A tyrosine on one of the target's helices lay under the starting nanobody, touched by side chains from CDR1, CDR2 and CDR3. The target was a HEAT repeat domain-containing protein from Pseudomonadota. All structures here were modelled, and every statement about binding is a prediction drawn from them, not a measurement.

Target sequence: MINSAEEFMRLRSSQIKLEYDRSALEEVPIEVWYELVNDHPDYRQWVIHNKIVPLEILEYLYKIYSSLKLHIARKRKLSVELFERLSDDPDRYVRSIIAINRKTPLPLLERLMRDKVKDVAKSARRSHAERTKPAAPANNA

Starting nanobody: QVQLVESGGGLVQAGGSLRLSCAASGSGVRLKAMGWYRQAPGKQRELVAAIFPNGRANYADSVKGRFTLSRDNAKNTVYLQMNSLKPEDTAVYYCNVMTLRDYWGQGTQVTVSS

Computed backbone of the complex, before any changes:
């Protein structure tokens, strides 16, 4: 467990893999998360990167900092509500990340297959085909 | 589900003070981050301040040092103390619980005259 904002920031900024991996994998008390997201802007993306970060913290960051939506959209453990909002985001790059996210609910992915931006729709169709079918068929050349 | 009761808006001279309050009720609002947004005519709604259950607050740069956000967890109520008010602070102020749900009340008008 990481028990202070200073410890989290030291571990994240370490050049030692075992140390920066701890910042991605270990529990952090909620009070420390509050401090990191409020007082340490340079570390907000690394709060999102942590595998155990509470959904409440992700929702706060989603509402307050629009630039962090790209980082949030990459996470596999999002609520259905977060997936819905990110899949309908006005920023095509956010929708593109959701289209390639392996955990995006299939109904949302199917809507993205008809996205107004061609690159988003193409990515969604590719992802949908991969997720709804067995391994790709052999080349019929 | 969630109810927000906003109060404290009004008309005030430049340099004056107002205190807004917002009492939250309903399931799922206890111990959540809460805050205030504002929207001036013809402008986008913007965050003014947010506060976590432990009292740690974040402020927009335009209000730092002039506004103080506080909370009373027993009453599920947040207070925005607005000091040294300027005409550019004129807006409708909206309380919000920082969840994905977009509960926006009617807001409370703050008007700062010269």
């Amino acid at each position: 467990m990481i028990n202070s904002a200073e410890e989290f920031m030291r571990l994240r900024s370490s050049q030692i893999k075992l140390e920066y991996d701890r910042s991605a994998l270990e529990e952090v008390p909620i009070e420390v998360w509050y401090e990191l997201v409020n007082d340490h802007p340079d570390y907000r993306q690394w709060v999102i990167h942590n595998k155990i970060v509470p959904l409440e913290i992700l929702e706060y960051l989603y509402k307050i900092y629009s630039s962090l939506k790209l980082h949030i959209a990459r996470k596999r453990k999002l609520s259905v509500e977060l997936f819905e909002r990110l899949s309908d985001d006005p920023d095509r790059y956010v929708r593109s990340i959701i289209a390639i996210n392996r955990k995006t609910p299939l109904p949302l992915l199917e809507r993205l297959m008809r996205d107004k931006v061609k690159d988003v729709a193409k990515s969604a169709r590719r992802s949908h085909a991969e997720r709804t079918k067995p391994a790709a068929p052999a080349n019929n050349a | 589900q969630v109810q927000l009761v906003e109060s404290g808006g009004g008309l005030v001279q430049a340099g004056g003070s107002l205190r807004l309050s917002c009492a939250a009720s309903g399931s799922g609002v206890r111990l959540k981050a809460m805050g205030w947004y504002r929207q001036a005519p013809g402008k986008q709604r913007e965050l003014v301040a947010a506060i976590f259950p432990n009292g740690r607050a974040n402020y927009a740069d335009s209000v730092k040092g002039r506004f103080t956000l506080s909370r009373d967890n027993a009453k599920n109520t947040v207070y925005l103390q607005m000091n040294s008010l300027k005409p550019e602070d004129t807006a409708v102020y909206y309380c919000n619980v920082m969840t994905l749900r977009d509960y926006w009340g009617q807001g409370t008008q703050v008007t700062v005259s010269s």

Numbering runs sequentially along each chain, without an antibody scheme. That tyrosine was the target's Y60. Each mutant was made from and compared with the best nanobody so far, called the reference, beginning with the starting design.

The first mutant combined A33E in CDR1 with P53R in CDR2, and predicted binding was greatly reduced. A33 had rested against the target's Y60, and P53 against its Y34, but the mutant could not be placed reliably. Long, charged side chains may have suited these aromatic surfaces poorly.

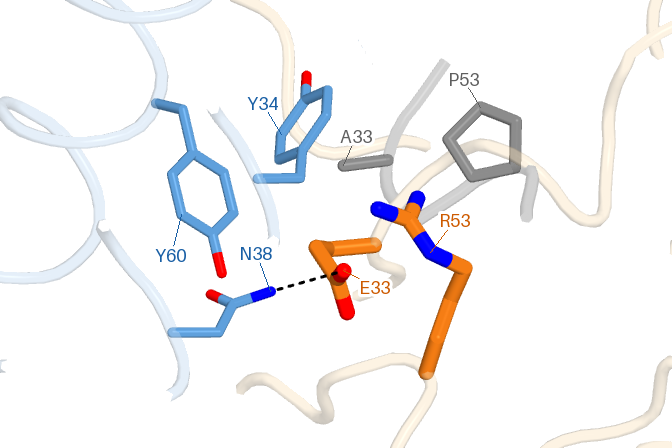
A33E and P53R near target Y34, N38 and Y60, with old side chains in gray, new ones in orange and target residues in blue. Each close-up shows one of several predicted models, with close polar atoms joined by dashes; a bond that most other predictions lack is treated as absent in the text.

L100Y, in CDR3, was predicted to destabilize the complex severely. The leucine had nestled among the target's E59, Y62, E81, L82 and R85, with its backbone hydrogen-bonded to R85. Tyrosine gave no convincing bound structure, suggesting that its ring was too bulky for this pocket.

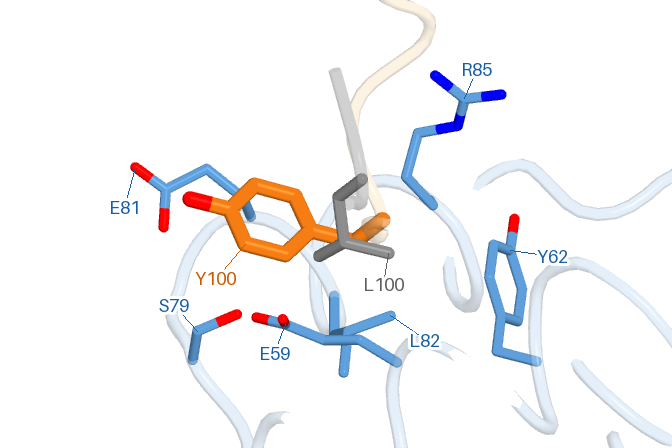
L100Y among target E59, Y62, E81, L82 and R85.

With N58R in CDR2, computed binding went down sharply. The asparagine had hydrogen-bonded to the target's Y65, whereas arginine left the nanobody's position uncertain. The longer, charged side chain probably could not reproduce that compact polar contact.

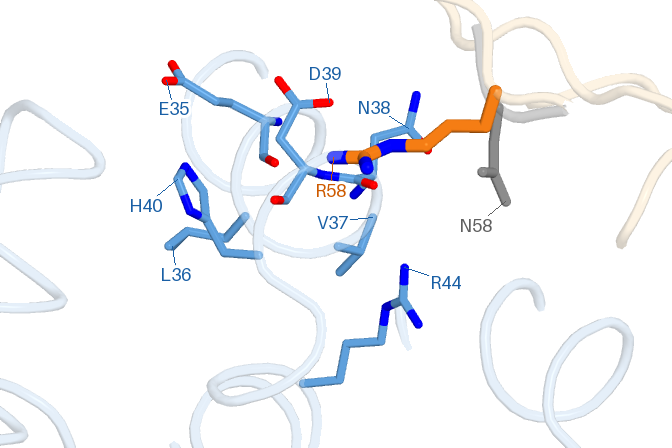
N58R overlaid on the earlier pose, near target E35, N38, D39 and R44.

F52Y and L100I together were predicted to boost binding. F52 had lain against the target's Y34, V37 and Y60; Y52 instead met N38 and hydrogen-bonded to R44, polar company suited to its hydroxyl. I100 kept most of the leucine's contacts, including the backbone bond.

The whole nanobody also shifted. Its L31 and K32 reached the target's Y34, and the L31 backbone bonded to N38, while its A33, L47 and P53 lost their packing against Y60, I64 and Y34, respectively. Neither substitution could be credited alone, and both entered the reference.

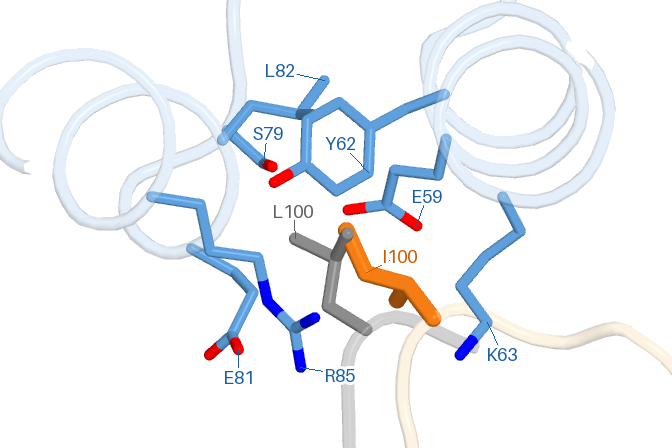
L100I beside target E59, Y62, E81, L82 and R85.

Pairing N54L with M98I had a strongly negative predicted effect. In the shifted reference, N54 hydrogen-bonded to the target's D39, and M98 lay across its Y60 and I64. No dependable pose emerged for the mutant. Leucine offered the acid no polar partner, and branched isoleucine may have fitted less well than flexible methionine.

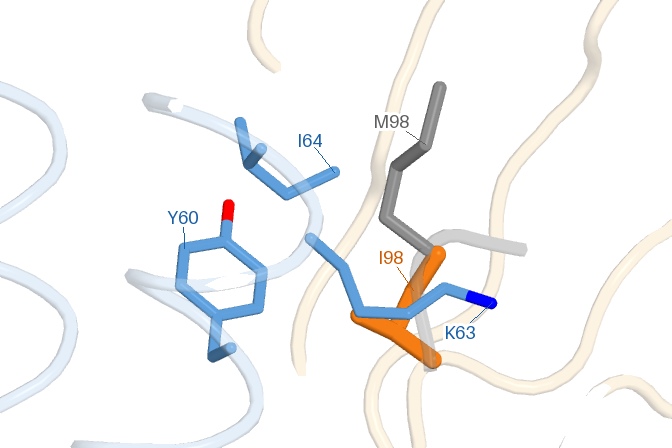
M98I near target Y60, K63 and I64.

The next mutant carried N54Q and I100E, and its computed binding fell steeply. The model no longer settled on an interface, leaving the contacts with the target's D39 and the L82 pocket unsupported. Glutamate would have brought a negative charge near the target's E59 and E81, a plausible penalty, though the longer amide at 54 could have contributed.

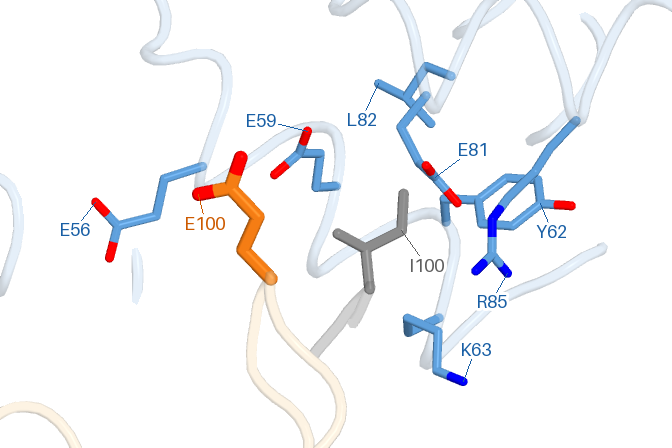
I100E superimposed on the earlier pose, among target E59, Y62, E81, L82 and R85.

Predicted binding improved with A33I and N54S. I33 kept the backbone hydrogen bond that alanine made to the target's Y60 and added packing against I64. S54 only grazed the target's D39, while the binder's Y52 lost its bond to R44 and its M98 left Y60. The new hydrophobic contact may have outweighed these losses, although it was not tested alone. This mutant became the reference.

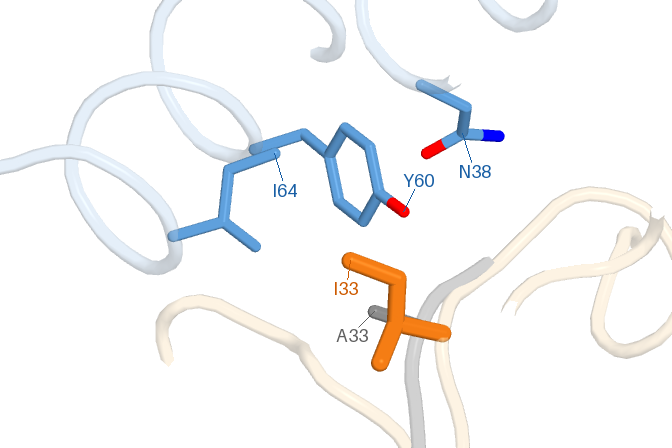
A33I beside target N38, Y60 and I64.

I33V with the reversion S54N was predicted to diminish binding greatly. I33 had reached the target's I64 and S54 had skimmed D39, but the mutant had no trustworthy placement. Valine might have fallen short of I64, yet the still smaller alanine had been tolerated alongside N54, so the contacts did not explain so large a drop.

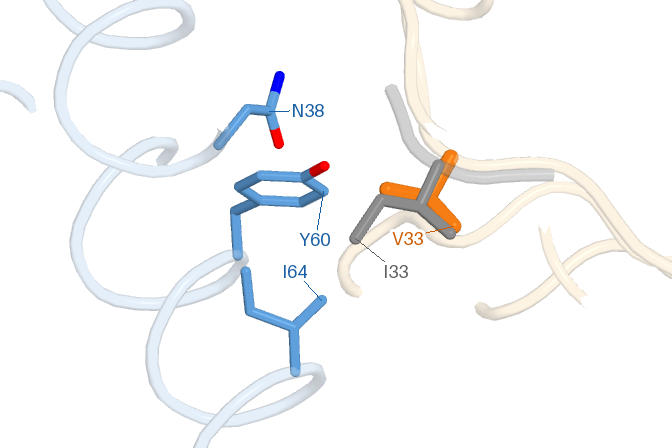
I33V laid over the earlier pose, near target N38, Y60 and I64.

For L31S and S54A, the predicted effect was heavily negative. L31 had leaned on the target's E31 and Y34 and bonded through its backbone to N38, whereas S54 hardly engaged D39. The mutant's binding mode was unresolved, perhaps because serine was too small and polar to cover the Y34 ring.

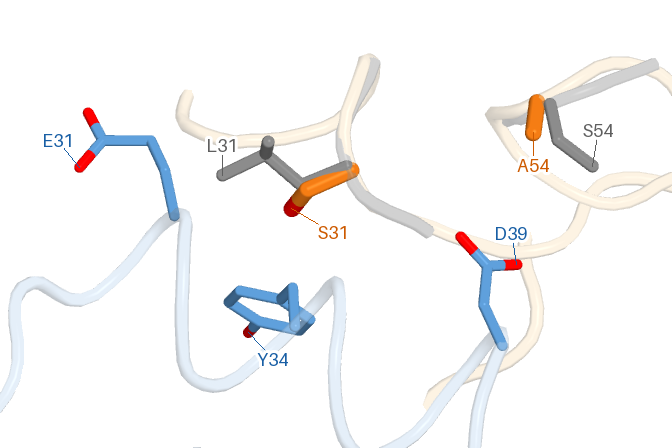
L31S and S54A on the earlier pose, with target E31, Y34 and D39.

I100M alone sent computed binding far down. Methionine touched the same pocket residues as isoleucine and kept the backbone bond to the target's R85, and the binder's Y52 even gained a hydrogen bond to Y65. These contacts did not account for the loss; the cost of ordering a more flexible side chain was one possibility.

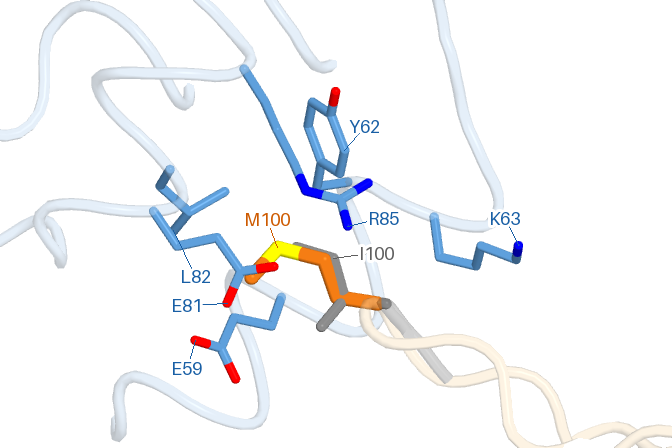
I100M among target E59, Y62, E81, L82 and R85.

The adjacent CDR1 substitutions R30S and L31R were predicted to destabilize the complex markedly. R30 had only brushed the target's E31, while L31 had sat against E31 and Y34. No reliable arrangement replaced those contacts. Putting a charge where leucine had packed seemed the likelier cause, though the effects were not separated.

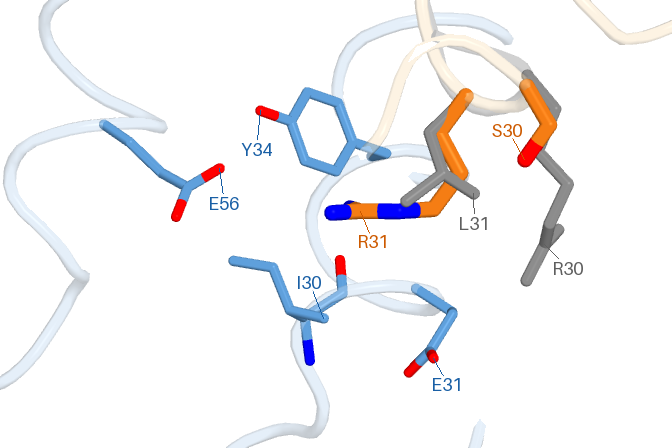
R30S and L31R overlaid on the earlier pose, near target I30, E31, Y34 and E56.

With L31W and R101Q, predicted binding was reduced. Tryptophan preserved the leucine's contacts and also reached the target's I30. Glutamine, however, gave up the packing and salt bridge that R101 had made with the target's E81. Losing that charge pair may have cost more than the larger ring offered.

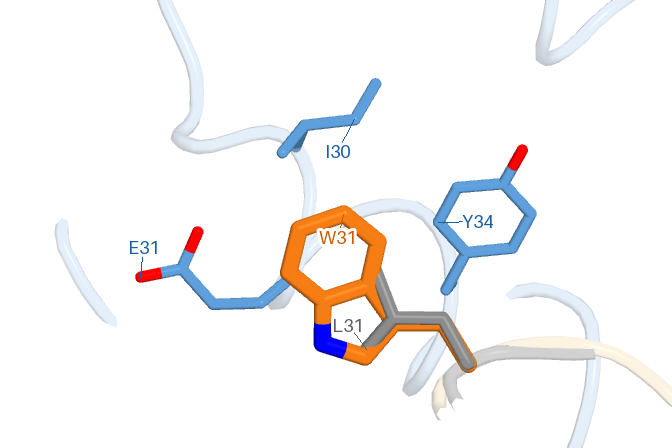
L31W beside target I30, E31 and Y34.

Computed binding dropped a long way for the mutant bearing L31I and I33D. The original side chains had packed against the target's Y34 and I64, respectively, with backbone bonds to N38 and Y60, and their replacements yielded no credible pose. Aspartate was presumably a poor neighbour for I64, and branching nearer the backbone at 31 may also have mattered.

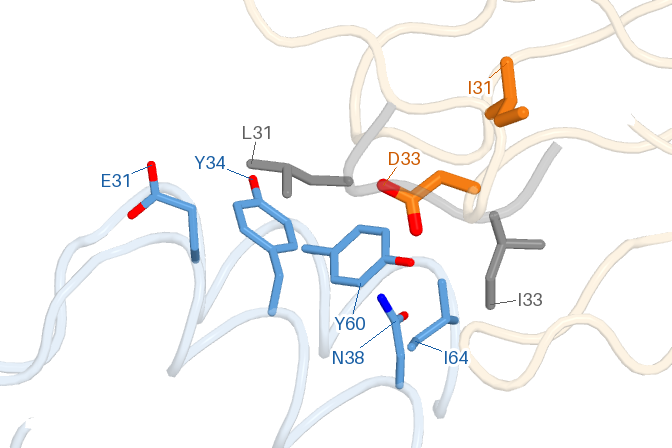
L31I and I33D superimposed on the earlier pose, with target E31, Y34, N38, Y60 and I64.

G28R, in CDR1, was predicted to stabilize the complex. Glycine had made no lasting contact, whereas arginine lay along the target's I30 and formed a salt bridge with E56. Its long aliphatic stem and charged tip appeared to match that mixed surface. As the only substitution, it could be credited with the gain, and it joined the reference.

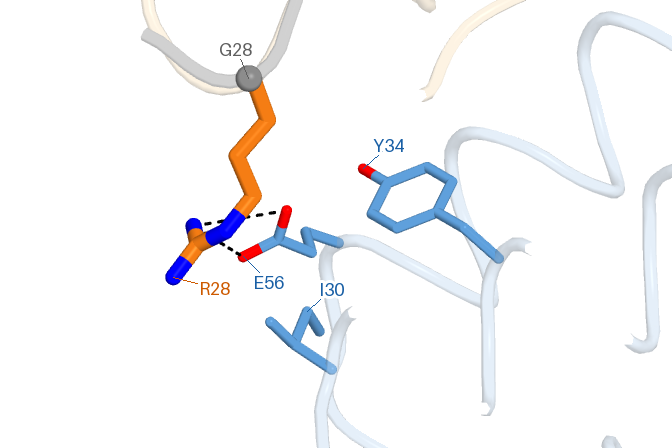
G28R near target I30, Y34 and E56.

T99I with the reversion I100L had a negative predicted effect. Position 99 made only glancing contact with the target's K63 either way, leucine kept the pocket contacts, and the binder's R101 gained packing against E81. The contacts offered no clear reason for the decline.

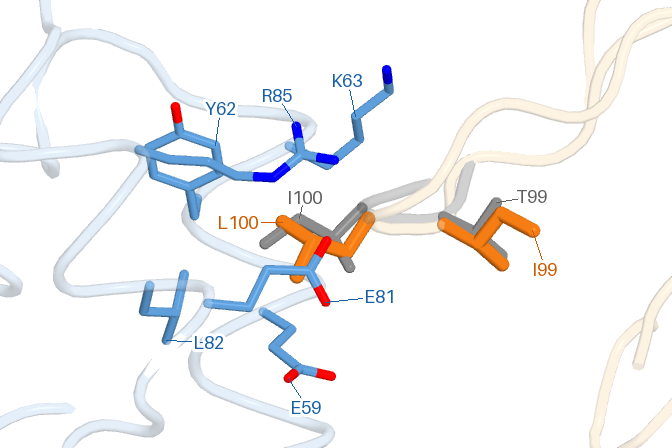
T99I and I100L beside target E59, Y62, K63, E81, L82 and R85.

When R28L was combined with K32L, predicted binding was much reduced. R28 had paired with the target's E56, and K32 had stretched against its Y34 and Y60. The mutant could not be positioned with confidence. Leucine could not supply the salt bridge and may have lacked lysine's reach along the tyrosines.

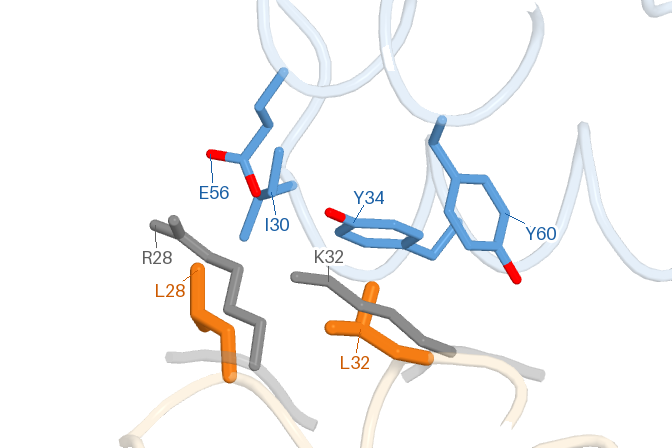
R28L and K32L near target I30, Y34, E56 and Y60.

L31R together with K32W was predicted to diminish binding drastically. L31 and K32 had both rested on the target's Y34, and no well-defined complex formed in the model without them. Arginine at 31 had accompanied an earlier large loss, but a bulky indole between Y34 and Y60 could also have been responsible.

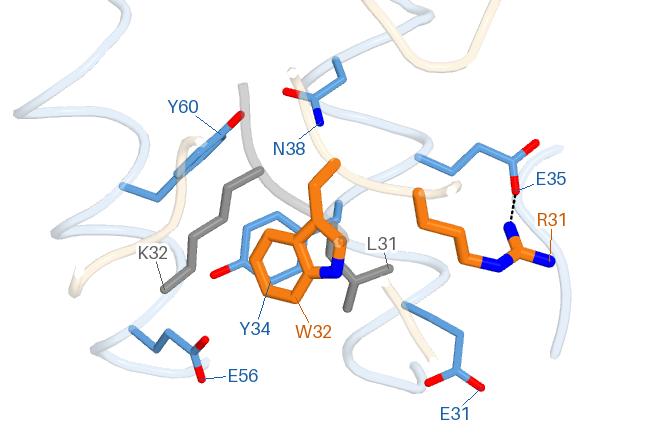
L31R and K32W laid over the earlier pose, with target E31, Y34, N38, E56 and Y60.

The best design overall was therefore the G28R mutant, which also carried A33I, F52Y, N54S and L100I. Its modelled interface was confident, and its predicted binding was greatly improved over the start.

Final nanobody: QVQLVESGGGLVQAGGSLRLSCAASGSRVRLKIMGWYRQAPGKQRELVAAIYPSGRANYADSVKGRFTLSRDNAKNTVYLQMNSLKPEDTAVYYCNVMTIRDYWGQGTQVTVSS

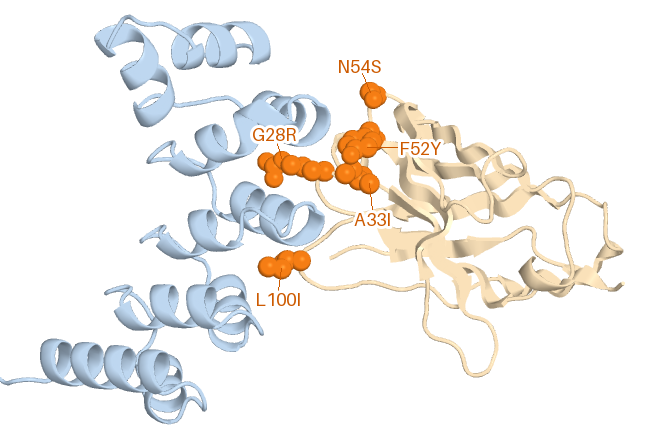
The final complex, with the target in pale blue, the binder in pale orange and side chains that differ from the start as orange spheres.

The predictions favored a binder that held this helical surface mainly through CDR1 and CDR3. In CDR1, that meant arginine at 28 for the target's I30 and E56, leucine at 31 and lysine at 32 against Y34, and isoleucine at 33 against I64, with backbone bonds to N38 and Y60. In CDR3, it meant methionine at 98 against the target's K63 and I64, and a compact branched side chain at 100, preferably isoleucine, in the pocket around L82.

Around this core, the binder's Y52 and P53 met the target's N38, and its R30, R101 and D102 paired with the target's E31, E81 and K63, respectively. The predictions disfavored tyrosine or methionine at 100 and, in the starting pose, arginine at 58. With less certainty, because the substitutions came in pairs, they also argued against acids at 33 or 100, replacing the leucine at 31, and removing the arginines that faced the target's glutamates.